Side-chain chemistry of a minibinder for a Limnothrix DUF1311 protein

A surface that mixes acidic and nonpolar side chains poses a chemical problem: a binder must shield the nonpolar groups from water without leaving nearby carboxylates buried and unpaired. The largely helical site studied here, on a DUF1311 domain-containing protein from Limnothrix, presented such a mixture. All structures and binding outcomes were computed predictions rather than measurements.

Target sequence: MLHHPLAQLSVQTGSQMSSQMNSEMNSHNHSPTWIQQQIQRSAPGWLELWFVGLIAGMGMAFGVGVWPAAAQAQDCQDPQDQTTMNRCAYEGWERVDRTLNQTYQRAIVRLSAPQQHQLVSAQQAWIAFRDRHCAFASGEFEGGSMQPLIEWSCKEIVTQERLNDLQAYRRGTTPPAGRLSQPAADAALNRAYQALLQAQSGSQRSRLIAAEEAWIRFRDRACAFEQSLQSTGDRCVIRLSDQRTVALEEALSNR

Starting 63-residue minibinder: MEELERLTRIWITMIRRGSPIALRFGRGWVSEAEKEAEGRATPELERLFAELREVIEEEEAKQ

Here is the predicted structure of the unmutated complex.
């Protein structure tokens, strides 16, 4: 387990920090070129046969260029191919991302300038963690047609988890901790990480290492912020470590 | 069959973690996966398909 916090001490004003944070979040959330590249990748043949069956019911009607316009409003209820499913997955994540940004704005305006700096720092680290974790979670299927669906679903899940945190912050509170002591939670996390790491090789091993490094930065910055909002003691570290342990154990069991 | 088992486990995980995307599309995916595996599914794959359908039903009931 790598436990190296990023010692980056960049101090900015509250309004400057909020503006910078919004720009960075918008840049991450509006990358349609990236998703278009992922959608266009071919799948293993058995997955393509599955989605070809969905297309067969509409082939004649959509041969005249009506396909994109006629299908969009309703095709996320009954998707016709993998490209449509991948687009719908992106749109689903985008909806929860908009809610997260709105909640973040409501939370940050009530904070002191030092607290705003800490929350900005935590959100920047969270964005990096989200992206690297979901690159790992979907990376086994790199180049396949299912990879974008898995990645957007992963980001949707991680974003909903962070939204729950931000909703507590907006109310001036922090999420509750589990029952473990901090040493017990840290030991469980290290065991889960080492077990999963031992099962990885090549690019997946590198992605897991990068995701865990980003998680450590997120944990440290989020918990510094939560301490400033409420004196949490070990509760924040225990909570985030337990959540990470569950995610790592799930990834190992999916192998 | 091994890749299909891993994909089914991932679908179960995504739905248990509360992904609306996975919940919406999982039933269609498992129906096609069952057709693809028909006559060749291992007992483990059949168990995983049944688990995925159960998880879908459980999560739909929470809606």

Each variant was made from the best design so far, the incumbent, and compared with it.

The first variant combined R9Q and M14F in helix 1. Binder R9 had touched target N254 and hydrogen-bonded to the backbone of R255, while binder M14 lay against target I150. The predicted grip was loosened. No reliable pose emerged, and neither mutation could be blamed alone.

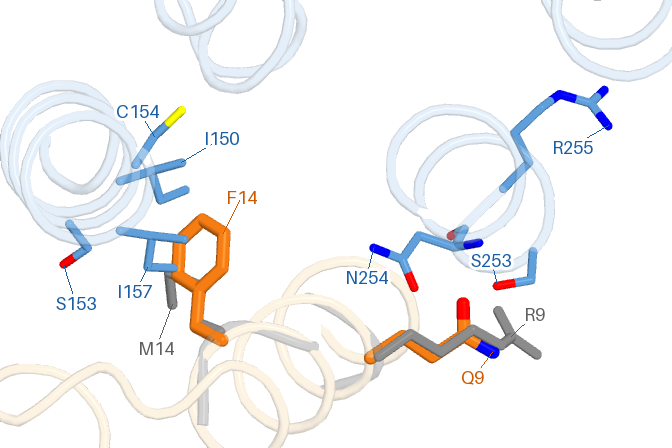
M14F and R9Q, with old side chains in gray, new ones in orange and target residues, including I150, N254 and R255, in blue. Here and below, any dashes link polar atoms that lie close in one sampled model; the text counts only contacts that most of the models share.

I10N replaced a helix 1 isoleucine that rested on target F141, I150 and N254. This variant was expected to bind more weakly than the incumbent. Its pose was uncertain, but a polar amide was probably a poor partner for the two nonpolar residues.

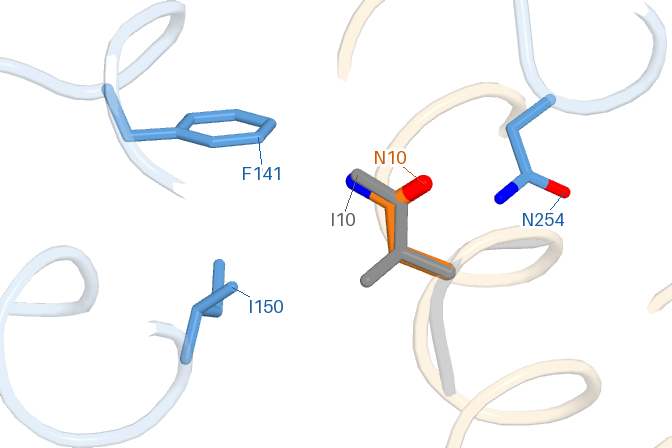
I10N, overlaid on the earlier pose, with target F141, I150 and N254.

I10H changed the same isoleucine and was paired with I21R in helix 2, where the old side chain met target A89 and E156. Together they greatly reduced predicted binding. The complex could not be modelled with confidence. Both mutations put polar groups in place of hydrocarbon, and either or both may have been costly.

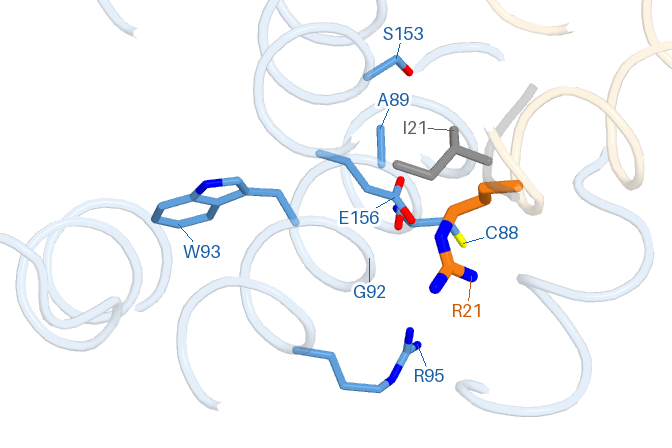
I21R among target residues including A89, W93, R95 and E156.

R6Q removed a helix 1 arginine that formed a salt bridge with target E140 and touched R255. Given this mutation, the binder was predicted to bind better, and it became the incumbent. The glutamine hydrogen-bonded to target E140 and lay against F141, while binder L7 gained contact with target M146. The shorter, neutral side chain may have satisfied the carboxylate while letting the helix settle against the nonpolar surface.

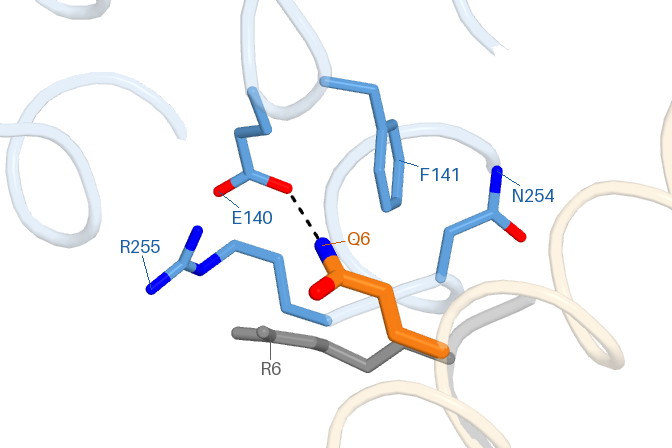
R6Q beside target E140, F141, N254 and R255.

S19Q lengthened a serine in the loop between helices 1 and 2, which had hydrogen-bonded to target E156 and touched I157. The modelled grip was thereby greatly loosened. No dependable pose was obtained, although glutamine may have been too long to make the same bond from this turn.

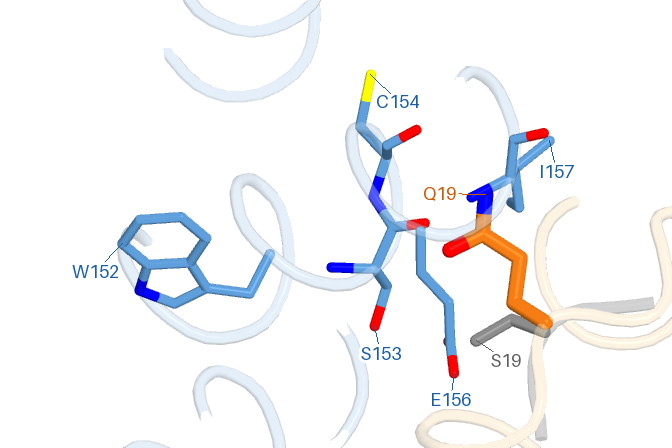
S19Q, overlaid on the earlier pose, with target residues including S153, E156 and I157.

R24K exchanged a helix 2 arginine that only grazed target C76. Binding was predicted to be on par with the incumbent, which was retained. The lysine rested against target Q77, suggesting that this peripheral position accepted either basic side chain.

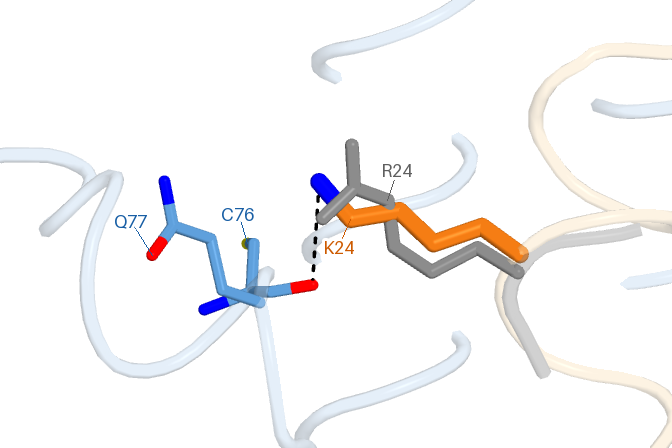
R24K near target C76 and Q77.

W29F altered a helix 2 tryptophan that lay against target W34 and hydrogen-bonded to Q38. In this binder, the mutation sharply reduced computed binding. The phenylalanine met target M146 and the pose shifted. Binder F25 gained target A89 and L149, but binder I10 lost target I150, and binder R17 lost both target I157 and its salt bridge to E161. Removing the larger ring and its hydrogen-bond donor thus appeared to disturb distant parts of the interface.

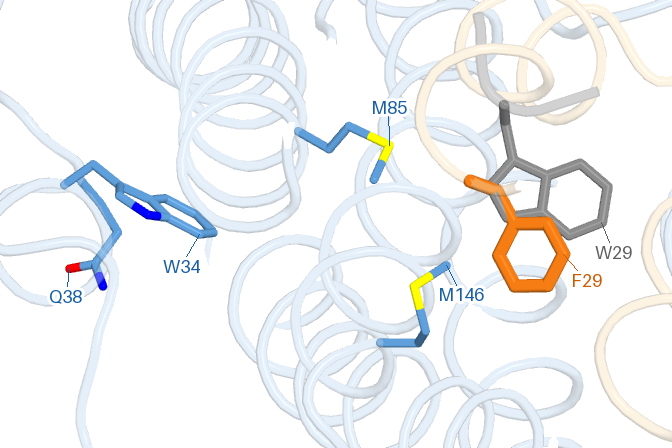
W29F with target W34, Q38, M85 and M146.

T13Y enlarged a helix 1 threonine that touched target E250 and hydrogen-bonded to N254. With tyrosine there, the binder was expected to bind far worse. Its placement was unresolved, but the ring was plausibly too bulky and would have held its hydroxyl too far out to replace the threonine's.

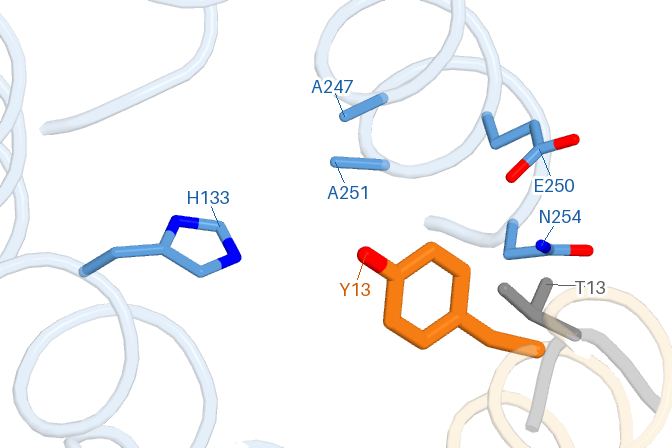
T13Y among target residues including A247, E250 and N254.

G28F added a side chain to helix 2 where glycine had made no lasting target contact. The predicted grip was tightened, and the mutation was carried forward with R6Q. The ring lay against target Q80, D81 and M85, probably burying surface that had been left uncovered. Replacing glycine may also have steadied the helix.

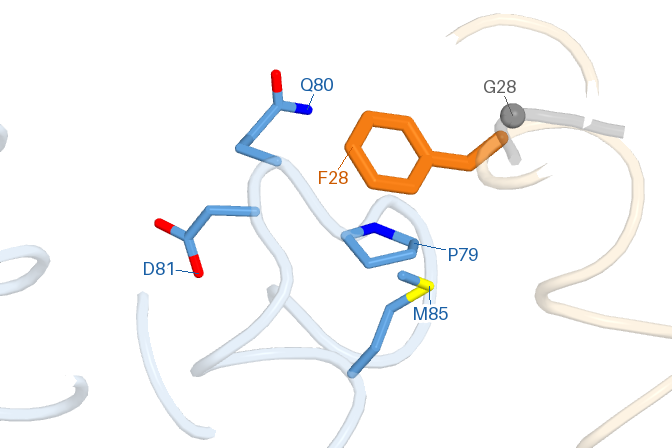
G28F with target P79, Q80, D81 and M85.

The next variant joined the reversion Q6R to M14F. Binder Q6 had hydrogen-bonded to target E140 and touched F141, and binder M14 by then lay on target I157. Weaker binding than the incumbent's was predicted. The arginine regained its salt bridge to target E140 and its contact with R255, the phenylalanine spread over target I150, S153, C154 and I157, and binder R24 reached target Q77. Added contacts therefore did not guarantee improvement. The reversion probably contributed, given the earlier R6Q result, but the effect of M14F was not isolated.

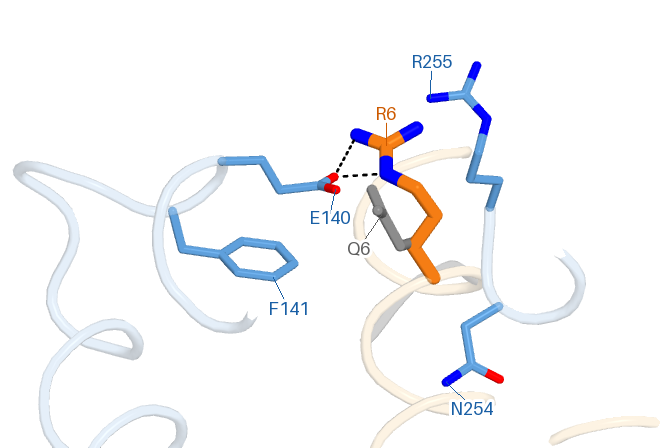
Q6R beside target E140, F141, N254 and R255.

F25S removed a helix 2 ring that contacted target P79, M85 and C88. This boosted predicted binding, and the variant became the incumbent. The serine still touched target P79 and M85, while binder W11, I21 and R24 gained target M85, C88 and Q77, respectively. Binder M14 and I21 lost target I157 and G92, and binder S19 lost its hydrogen bond to target E156. With binder F28 one turn away, a smaller residue may have relieved crowding, although this mixed exchange of contacts did not establish the cause.

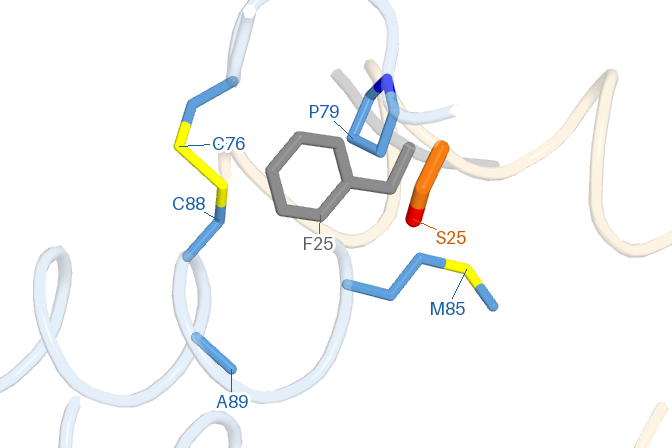
F25S among target residues including P79, M85 and C88.

E3F replaced a glutamate near the start of helix 1 that leaned on target F141. The binder was expected to bind about as well as before, and the mutation was not kept. The ring only brushed target E140, so it presumably buried little surface.

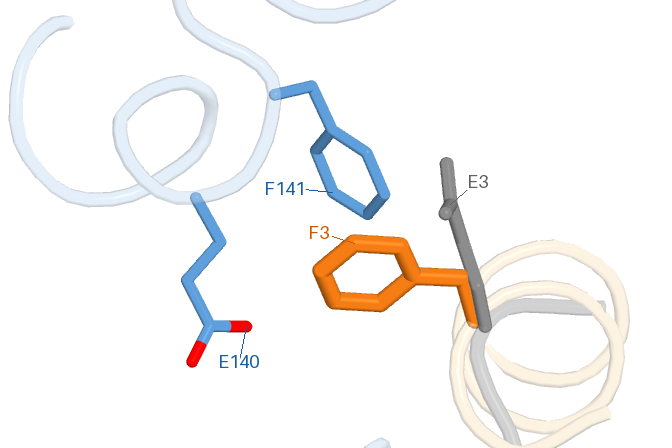
E3F near target E140 and F141.

R17I altered a helix 1 arginine that lay against target I157 and E250 and formed salt bridges with E161 and E250. The computed grip was greatly loosened. Isoleucine kept only the contact with target I157. Binder M14 gained target I150 and binder S19 hydrogen-bonded to target S153, but these gains apparently could not offset depriving two carboxylates of their positive partner.

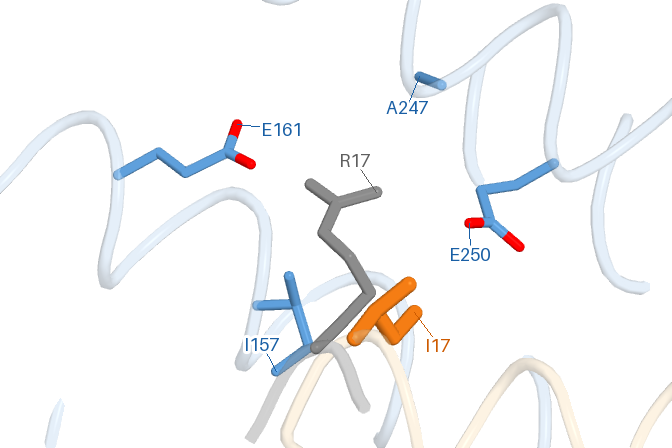
R17I with target I157, E161, A247 and E250.

P20L and E46K were introduced together. The proline, at the start of helix 2, had scarcely reached target E156, and the glutamate in helix 3 had no stable target contact. The variant was predicted to bind more strongly than the incumbent and replaced it. The leucine's backbone hydrogen-bonded to target E156, while the lysine made no persistent contact. Binder S19 gained hydrogen bonds to target S153 and E156, and binder Q6 reached target R255, although binder I21 and S25 lost target C88 and P79, respectively. Proline lacks a backbone NH, so supplying one beside a carboxylate offered a plausible explanation, but neither mutation was tested alone.

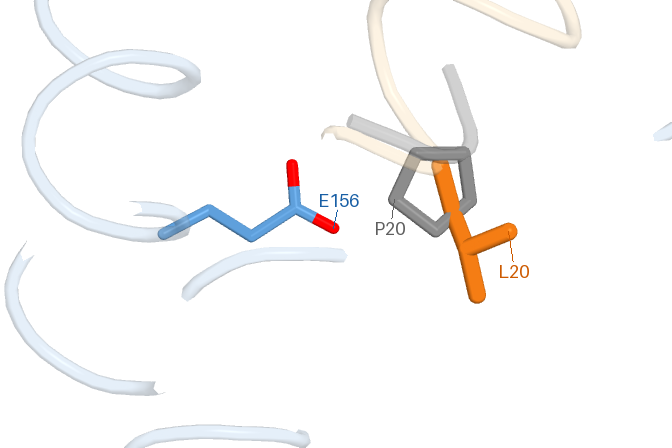
P20L beside target E156.

W11I shrank a helix 1 tryptophan that covered target M85, M146 and L149. This did not appreciably alter predicted binding, and the tryptophan was retained. Isoleucine made only glancing contact with target M146, binder S25 gained target L149, and binder S19 lost its bond to target S153. The contacts did not explain why losing so large a ring was tolerated.

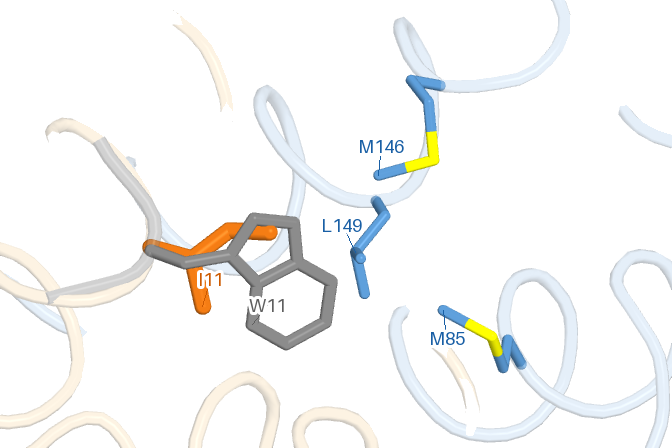
W11I with target M85, M146 and L149.

The best design overall carried R6Q, P20L, F25S, G28F and E46K, and was predicted to bind far better than the starting minibinder.

Final sequence: MEELEQLTRIWITMIRRGSLIALRSGRFWVSEAEKEAEGRATPELKRLFAELREVIEEEEAKQ

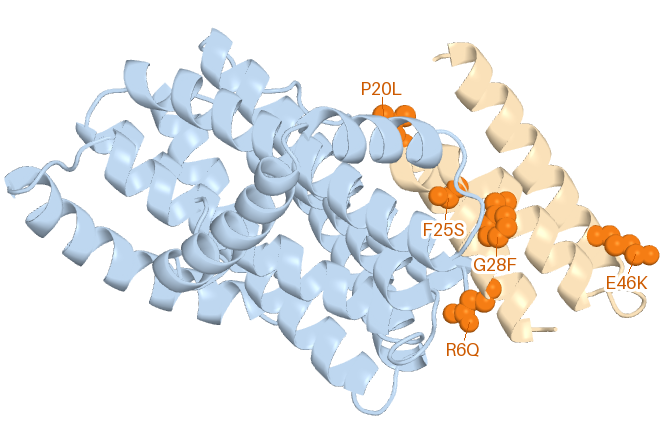
The final complex, with the target in pale blue, the binder in pale orange and side chains that differ from the start as orange spheres.

The predictions favored a binder that gave each acidic patch a suitable partner. Arginine at binder position 17 bridged target E161 and E250, whereas neutral glutamine at position 6 suited target E140 better than arginine did. Target E156 was met by a small serine at position 19 and by the backbone at positions 20 and 21, with leucine at 20 assessed only alongside E46K. A compact threonine at position 13 served target N254.

For the nonpolar surface, the predictions favored isoleucine at binder position 10 against target F141 and I150, tryptophan at 29, and phenylalanine at 28 against target M85, accompanied by a small serine at 25. Binder M14 and I21 also lay well within the final interface, although they were mutated only in pairs, while positions 3, 11 and 24 tolerated the substitutions tried. The predictions argued against polar residues at position 10, bulkier ones at 13 or 19, a smaller ring at 29, and loss of the positive charge at 17.